# Editing a nanobody against an Ottowia TssQ lipoprotein

Our target was a TssQ family T6SS-associated lipoprotein from Ottowia, or possibly one domain of it: MYAEGLRLYRAGRYDEAIARFAAVQAPTALRVQALKHTAFSYCVTNRLPSCQRAFQDALALAPGFRLSKAERGHPVWGPVFDKALLQSQPARRRR

We started from this nanobody: QVQLVESGGGLVQAGGSLRLSCAASGFTLSGANTYWYRQAPGKEREWVAAIFGSDGDIRYADSVKGRFTISRDNAKNTVYLQMNSLKPEDTAVYYCNVNARLSGGRYRGYWGQGTQVTVSA

The site was built from helices and loops of the target: the stretch from R10 to E16, a patch at V44, T45 and R47, and a run from S68 to W77. In the starting model, the nanobody's Y35, Y37, W47, F52 and R59 gathered around target H74 and P75, while its CDR3 loop reached target G12, R13, Y14 and the T45 patch.

All structures and binding effects described here came from computational prediction, and none was measured. Numbering is sequential along each chain and follows no antibody scheme. Each variant was made from, and compared with, the best design so far, which I'll call the template.

## Y35→N + F52→V + G109→A

The first variant combined Y35→N + F52→V + G109→A, and the modelled interaction got much weaker. In the template, Y35 lay against target H74, F52 covered target P75 and V76, and G109 made a backbone-to-backbone hydrogen bond with target G12. The variant could not be placed reliably on the target, so there were no new contacts to read, and no single edit could be blamed.

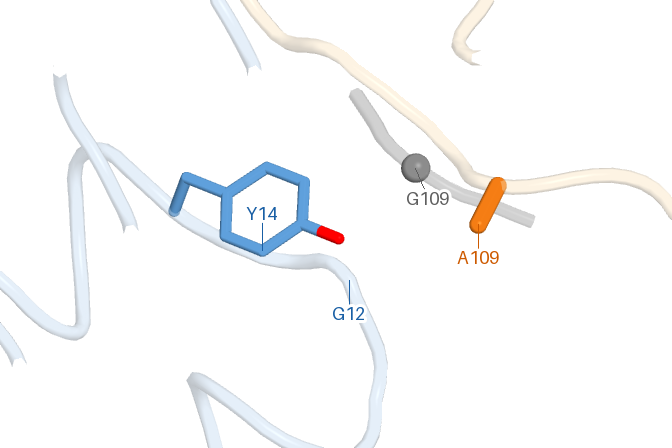
G109→A beside target G12 and Y14, with the old side chain in gray, the new one in orange and target residues in blue. Only one of the repeated predictions is pictured each time, with dashes for its possible hydrogen bonds; the description keeps to bonds found in a majority of the models.

## N33→V

N33→V, in CDR1, weakened the modelled interaction. Neither asparagine nor valine kept a steady contact with the target, so the contacts did not explain the loss.

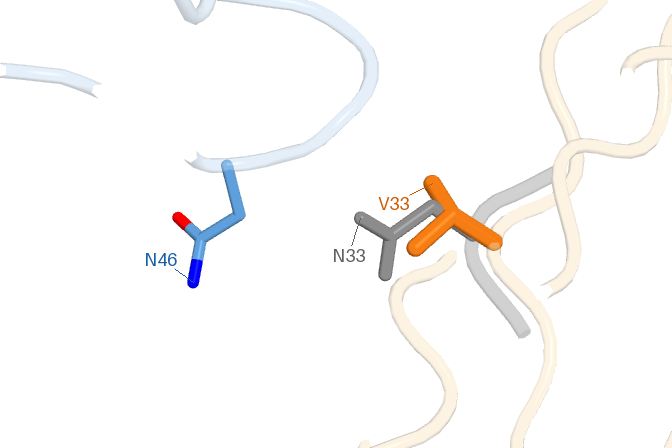
N33→V, shown with target N46.

## A50→F

With A50→F in CDR2, the modelled interaction became far weaker. Alanine had only grazed target P75. Phenylalanine pressed against both P75 and V76, but the binder's own F52 lost its contact with V76. The large ring probably crowded a space that its neighbors already shared.

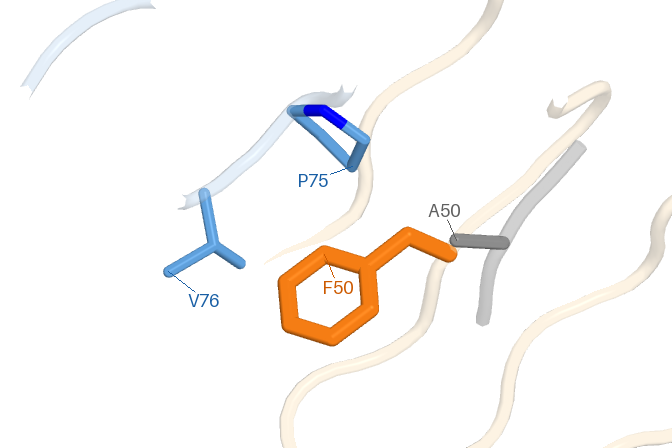
A50→F next to target P75 and V76.

## N99→H

The CDR3 edit N99→H gave a weaker modelled interaction. Asparagine had hydrogen-bonded to target Y14 while resting against Y14 and V44. Histidine kept the bond and the V44 contact but no longer packed against Y14. Nearby, binder Y107 came off target R47, and binder R108 brought its positive charge close to that of target R13. The bulkier ring may have shifted the loop.

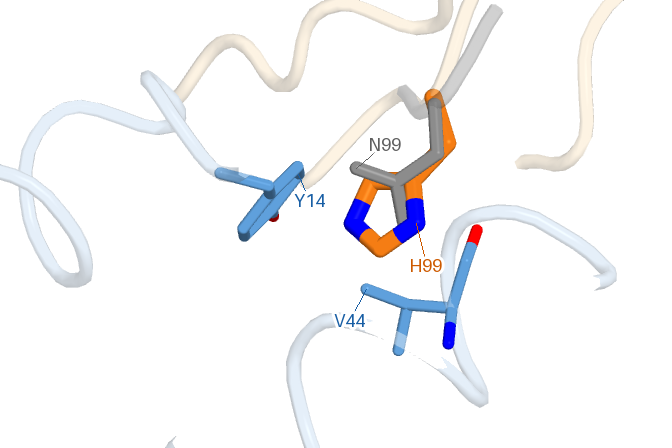
N99→H with target Y14 and V44.

## R108→F + G109→M

Pairing R108→F + G109→M made the modelled interaction much weaker. R108 had lain along target R13, right beside the backbone bond from G109 to target G12, and the variant had no dependable bound arrangement. Glycine lets backbones approach closely, so a side chain at 109 may have been in the way, though the pair did not isolate that effect.

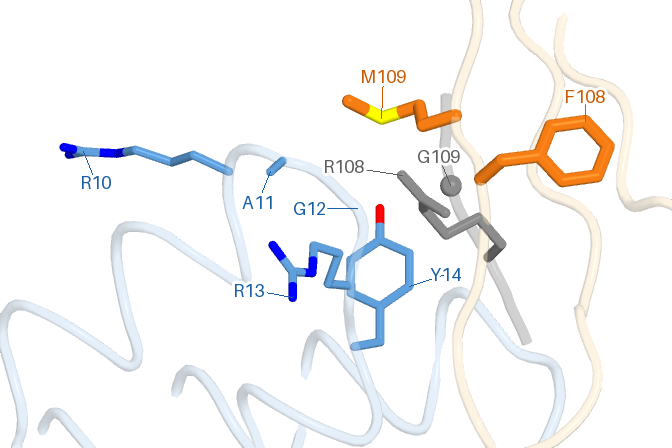
R108→F + G109→M along target residues R10 to Y14.

## N99→M + R108→N

After N99→M + R108→N, the modelled interaction was weaker. Methionine still lay against target Y14 and V44, but the hydrogen bond to Y14 went with the amide. The shorter N108 only skimmed target G12, R13 and Y14, and binder Y107 again lost target R47. Either edit could have contributed.

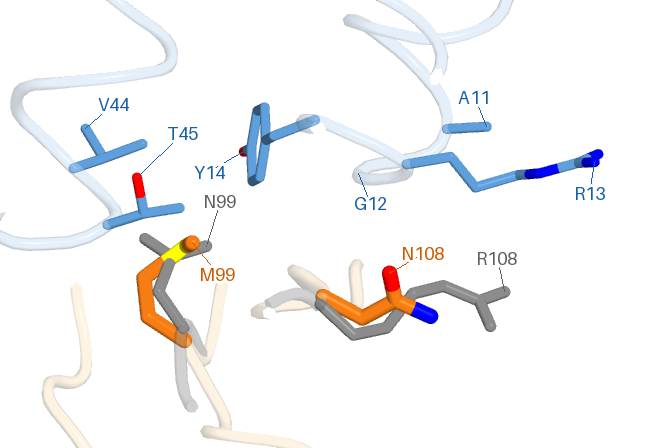
N99→M + R108→N with target G12, R13, Y14, V44 and T45.

## Y107→W

Y107→W strengthened the modelled interaction, and this variant became the template. Tyrosine had rested on target T45 and R47. Tryptophan rested on T45 and N46, and added a hydrogen bond to the T45 backbone. An indole offers both a broad face and an NH donor, which plausibly suited this patch.

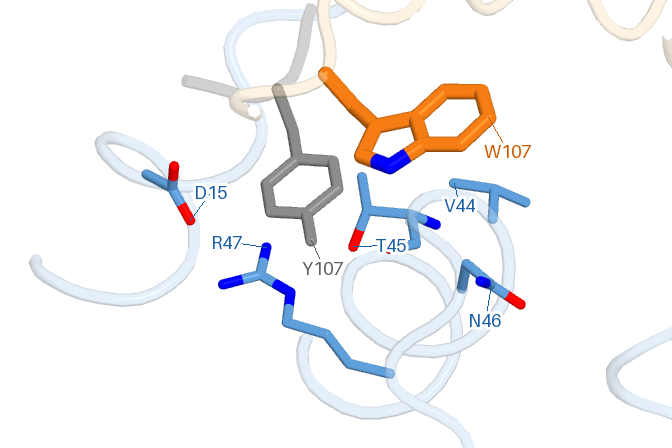
Y107→W near target T45, N46 and R47.

## D55→G + R101→K + W107→Y

With D55→G + R101→K + W107→Y, the modelled interaction got stronger, and all three edits were carried forward. The restored tyrosine gave up the bond to target T45, lay against T45 and R47, and now hydrogen-bonded through its own backbone to target D15. Binder N99 also gained packing against target V44.

Notice that this template differed from the start only at 55 and 101, and neither position held a steady target contact before or after. An indirect effect on loop shape or charge was possible, but the contacts could not settle it.

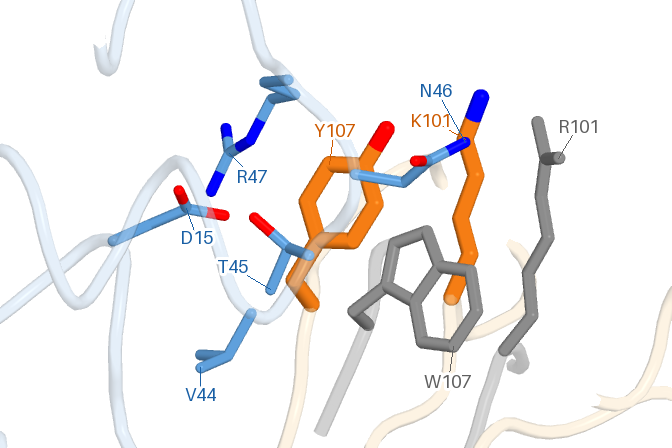
W107→Y + R101→K, shown with target D15, T45 and R47.

## Y35→F + R108→N

Y35→F + R108→N left the modelled interaction far weaker. In this template, Y35 only brushed target H74, P75 and V76, and phenylalanine actually sat more fully against H74 and V76. Meanwhile, N108 traded arginine's packing on target R13 for glancing contacts. That trade, the missing tyrosine hydroxyl, or both may have been responsible.

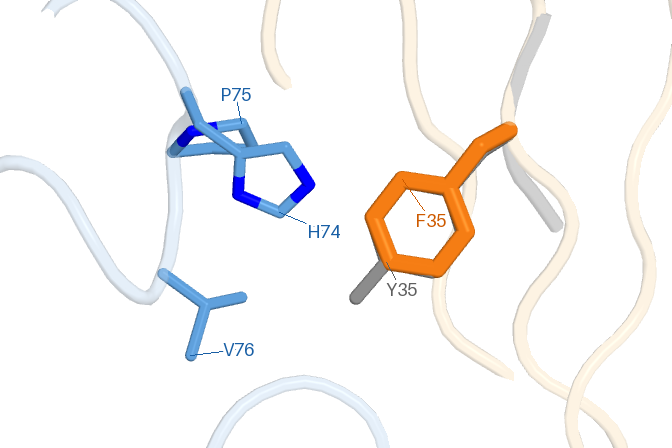
Y35→F beside target H74, P75 and V76.

## R108→F

On its own, R108→F weakened the modelled interaction. Phenylalanine kept the contact with target R13 and added one with G12, so lost packing was no explanation. You might expect that taking one arginine away from another would help, but arginine's flexibility or polarity may have suited this spot better than a rigid, oily ring.

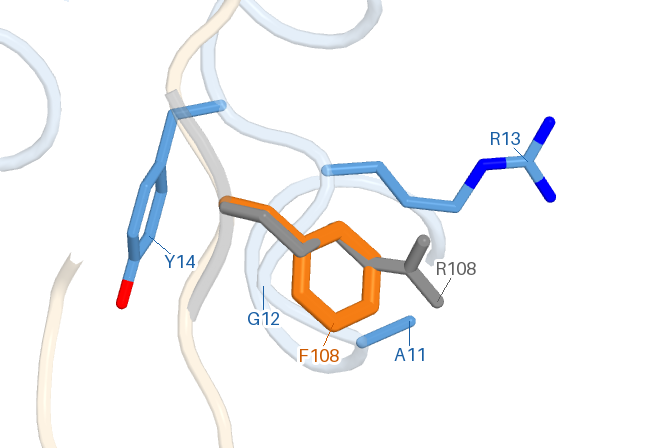
R108→F with target A11, G12, R13 and Y14.

## F52→M

F52→M left the modelled interaction about the same, so the template kept F52. Methionine held on to target P75 but not V76, while binder Y35 settled against P75. An aromatic ring was apparently not essential at this position.

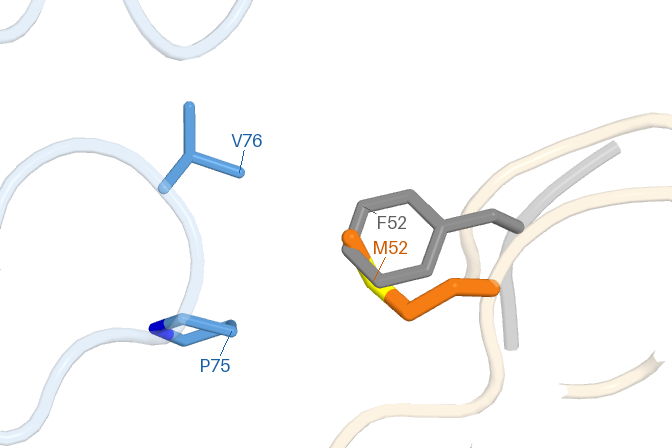
F52→M next to target P75 and V76.

## A50→V + R106→L

A50→V + R106→L produced a stronger modelled interaction, and both edits entered the template. Valine nestled against target P75, which alanine had hardly reached, and leucine lay against target D15, which arginine had only brushed. Binder F52 lost its contacts with target P75 and V76.

A modest hydrophobic group may have fitted the proline ring where phenylalanine had been too large. Because the edits arrived together, though, neither could be given the credit.

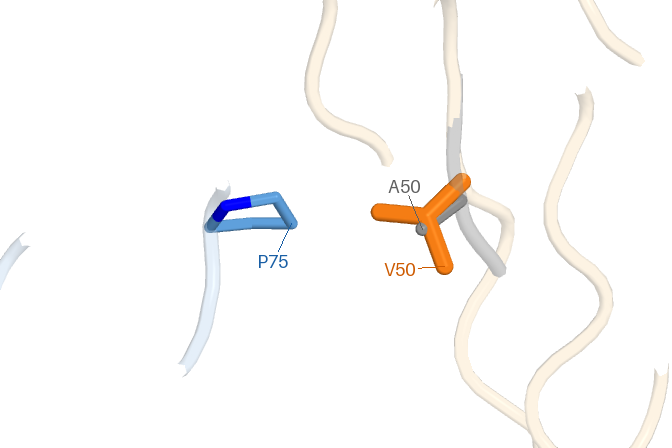
A50→V beside target P75.

## Y35→D + V50→I

Under Y35→D + V50→I, the modelled interaction weakened sharply. Aspartate lost even the light contacts that tyrosine had made. Isoleucine, although larger than valine, only grazed target P75, and binder W47 came away from target G73. A charge in this aromatic neighborhood or a poorer fit at 50 could each have disturbed the patch.

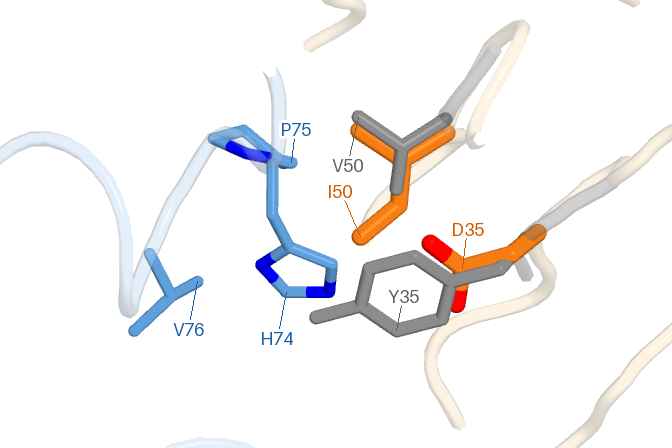
Y35→D + V50→I with target H74, P75 and V76.

## Y35→H + V50→A + G109→S

The variant Y35→H + V50→A + G109→S had a much weaker modelled interaction. It altered the residues facing target P75 along with the glycine bonded to target G12, and no trustworthy binding geometry emerged. That echoed the earlier G109 variants, although the effects of the three edits could not be separated.

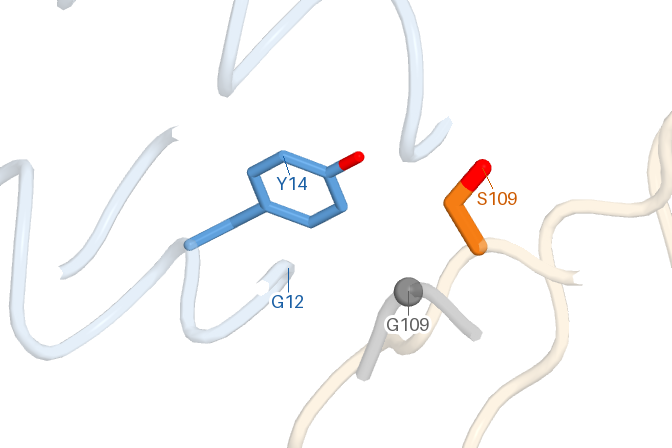
G109→S near target G12 and Y14.

## Y35→N

Taken alone, Y35→N made the modelled interaction weaker. Tyrosine's light touch on target H74, P75 and V76 gave way to no lasting contact. The loss was smaller than in the first variant, which suggested that the other edits there had added to the damage, though the templates differed.

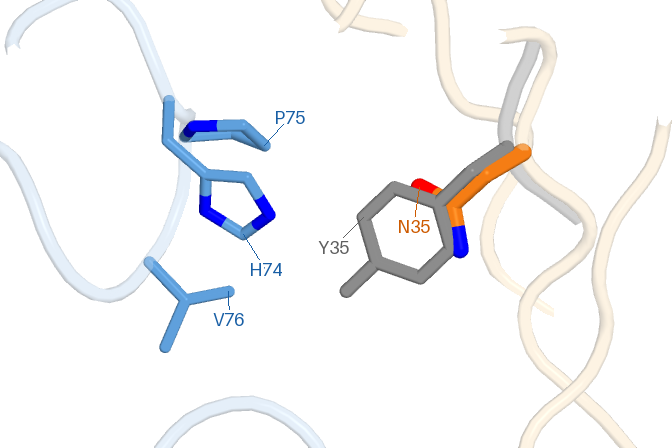
Y35→N, shown with target H74, P75 and V76.

## N99→L + Y107→R

N99→L + Y107→R greatly weakened the modelled interaction. Leucine lay against target Y14 and T45 but could not make asparagine's hydrogen bond to Y14. Arginine kept the packing on target T45 and bonded to its backbone, yet lost the contacts with target D15 and R47. Tryptophan had also bonded to that backbone, so such a bond was evidently no guarantee. The missing bond to Y14 and a positive charge near R47 were both plausible costs.

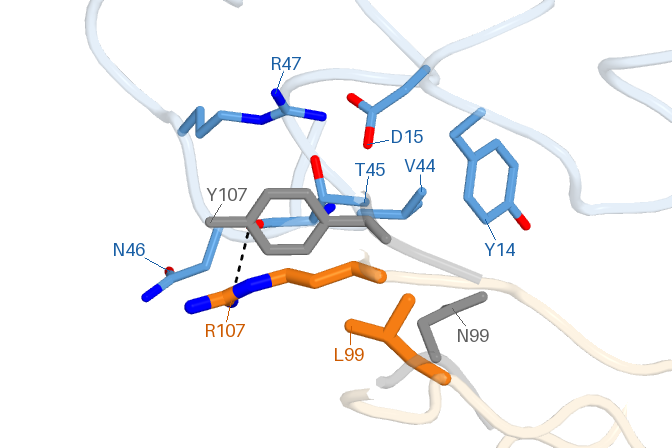
N99→L + Y107→R among target Y14, D15, T45 and R47.

## Y35→L

With Y35→L, the modelled interaction got far weaker. Leucine kept only a faint contact with target H74. Tyrosine's own contacts had been light, so they hardly explained a loss this large. Its ring and hydroxyl may have supported neighboring binder side chains in a way that neither leucine nor asparagine could.

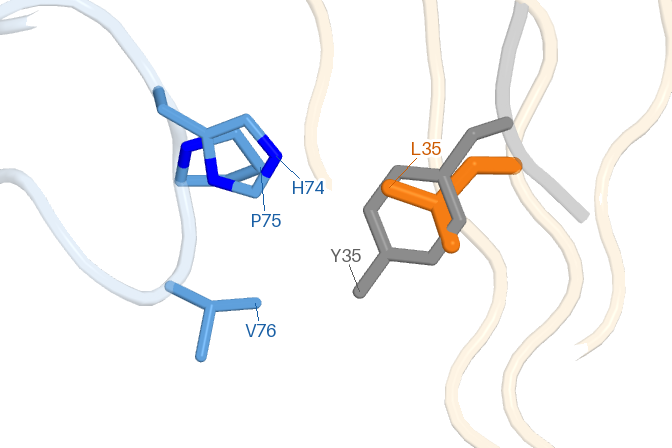
Y35→L next to target H74, P75 and V76.

## R59→H + G109→N

R59→H + G109→N resulted in a much weaker modelled interaction. R59 had leaned on target P75, and G109 had supplied the backbone bond to target G12. As with every other variant that replaced this glycine, the prediction found no reliable placement, although the share owed to R59→H remained unknown.

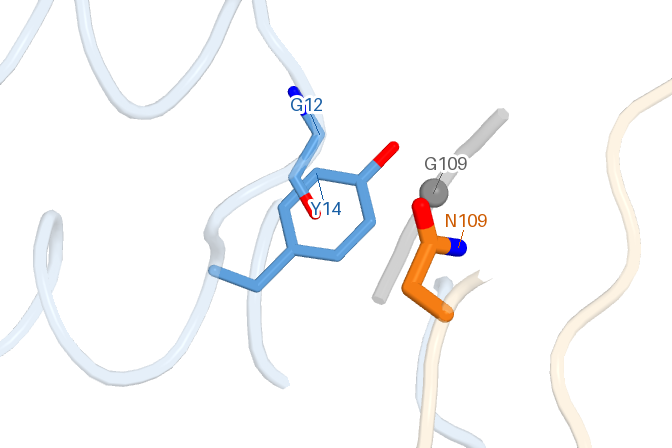
G109→N beside target G12 and Y14.

## A50→V + D55→G + R101→K + R106→L

The best design overall carried these four edits: QVQLVESGGGLVQAGGSLRLSCAASGFTLSGANTYWYRQAPGKEREWVAVIFGSGGDIRYADSVKGRFTISRDNAKNTVYLQMNSLKPEDTAVYYCNVNAKLSGGLYRGYWGQGTQVTVSA

Its modelled interaction was far stronger than that of the starting nanobody, and its interface was predicted with confidence.

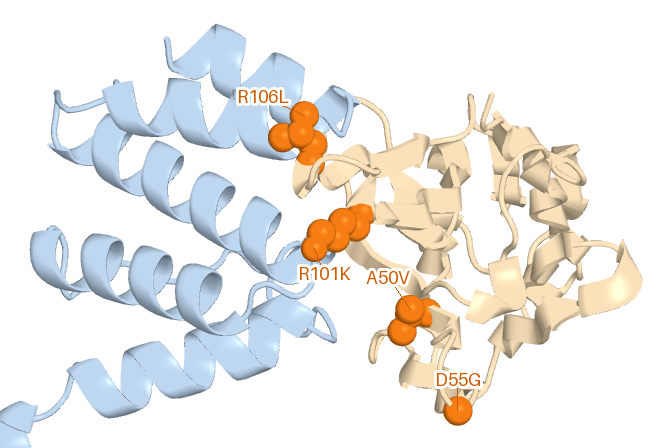
The whole final complex, with the target in pale blue, the binder in pale orange and the side chains that differ from the start as orange spheres.

So what did this target want from a binder? Around target G73, H74 and P75, the predictions favored an aromatic and hydrophobic surface. Binder Y37 hydrogen-bonded to H74, W47 spread across that stretch, and V50 and R59 met P75. Beside them, binder E44 bonded to target S68 and, with E46, lay against target A70. The framework residues were never edited, so their importance rested on contacts alone. Tyrosine was favored at 35 despite its light contact, and a compact side chain at 50, while 52 accepted phenylalanine or methionine.

Along CDR3, the predictions favored asparagine at 99, small and polar enough to both bond to and lie against target Y14. They favored an aromatic residue at 107 over target T45, arginine at 108 along target R13, and glycine at 109 against the backbone of target G12. Leucine at 106, on target D15, appeared in an improved variant only alongside another edit, as did G55 and K101, which had no steady target contact.

The predictions argued against replacing Y35 or N99, against valine at 33, and against phenylalanine at 50 or 108. They also cautioned against a side chain at 109: that change was never tested alone, but every variant carrying one lost a dependable predicted fit to the target.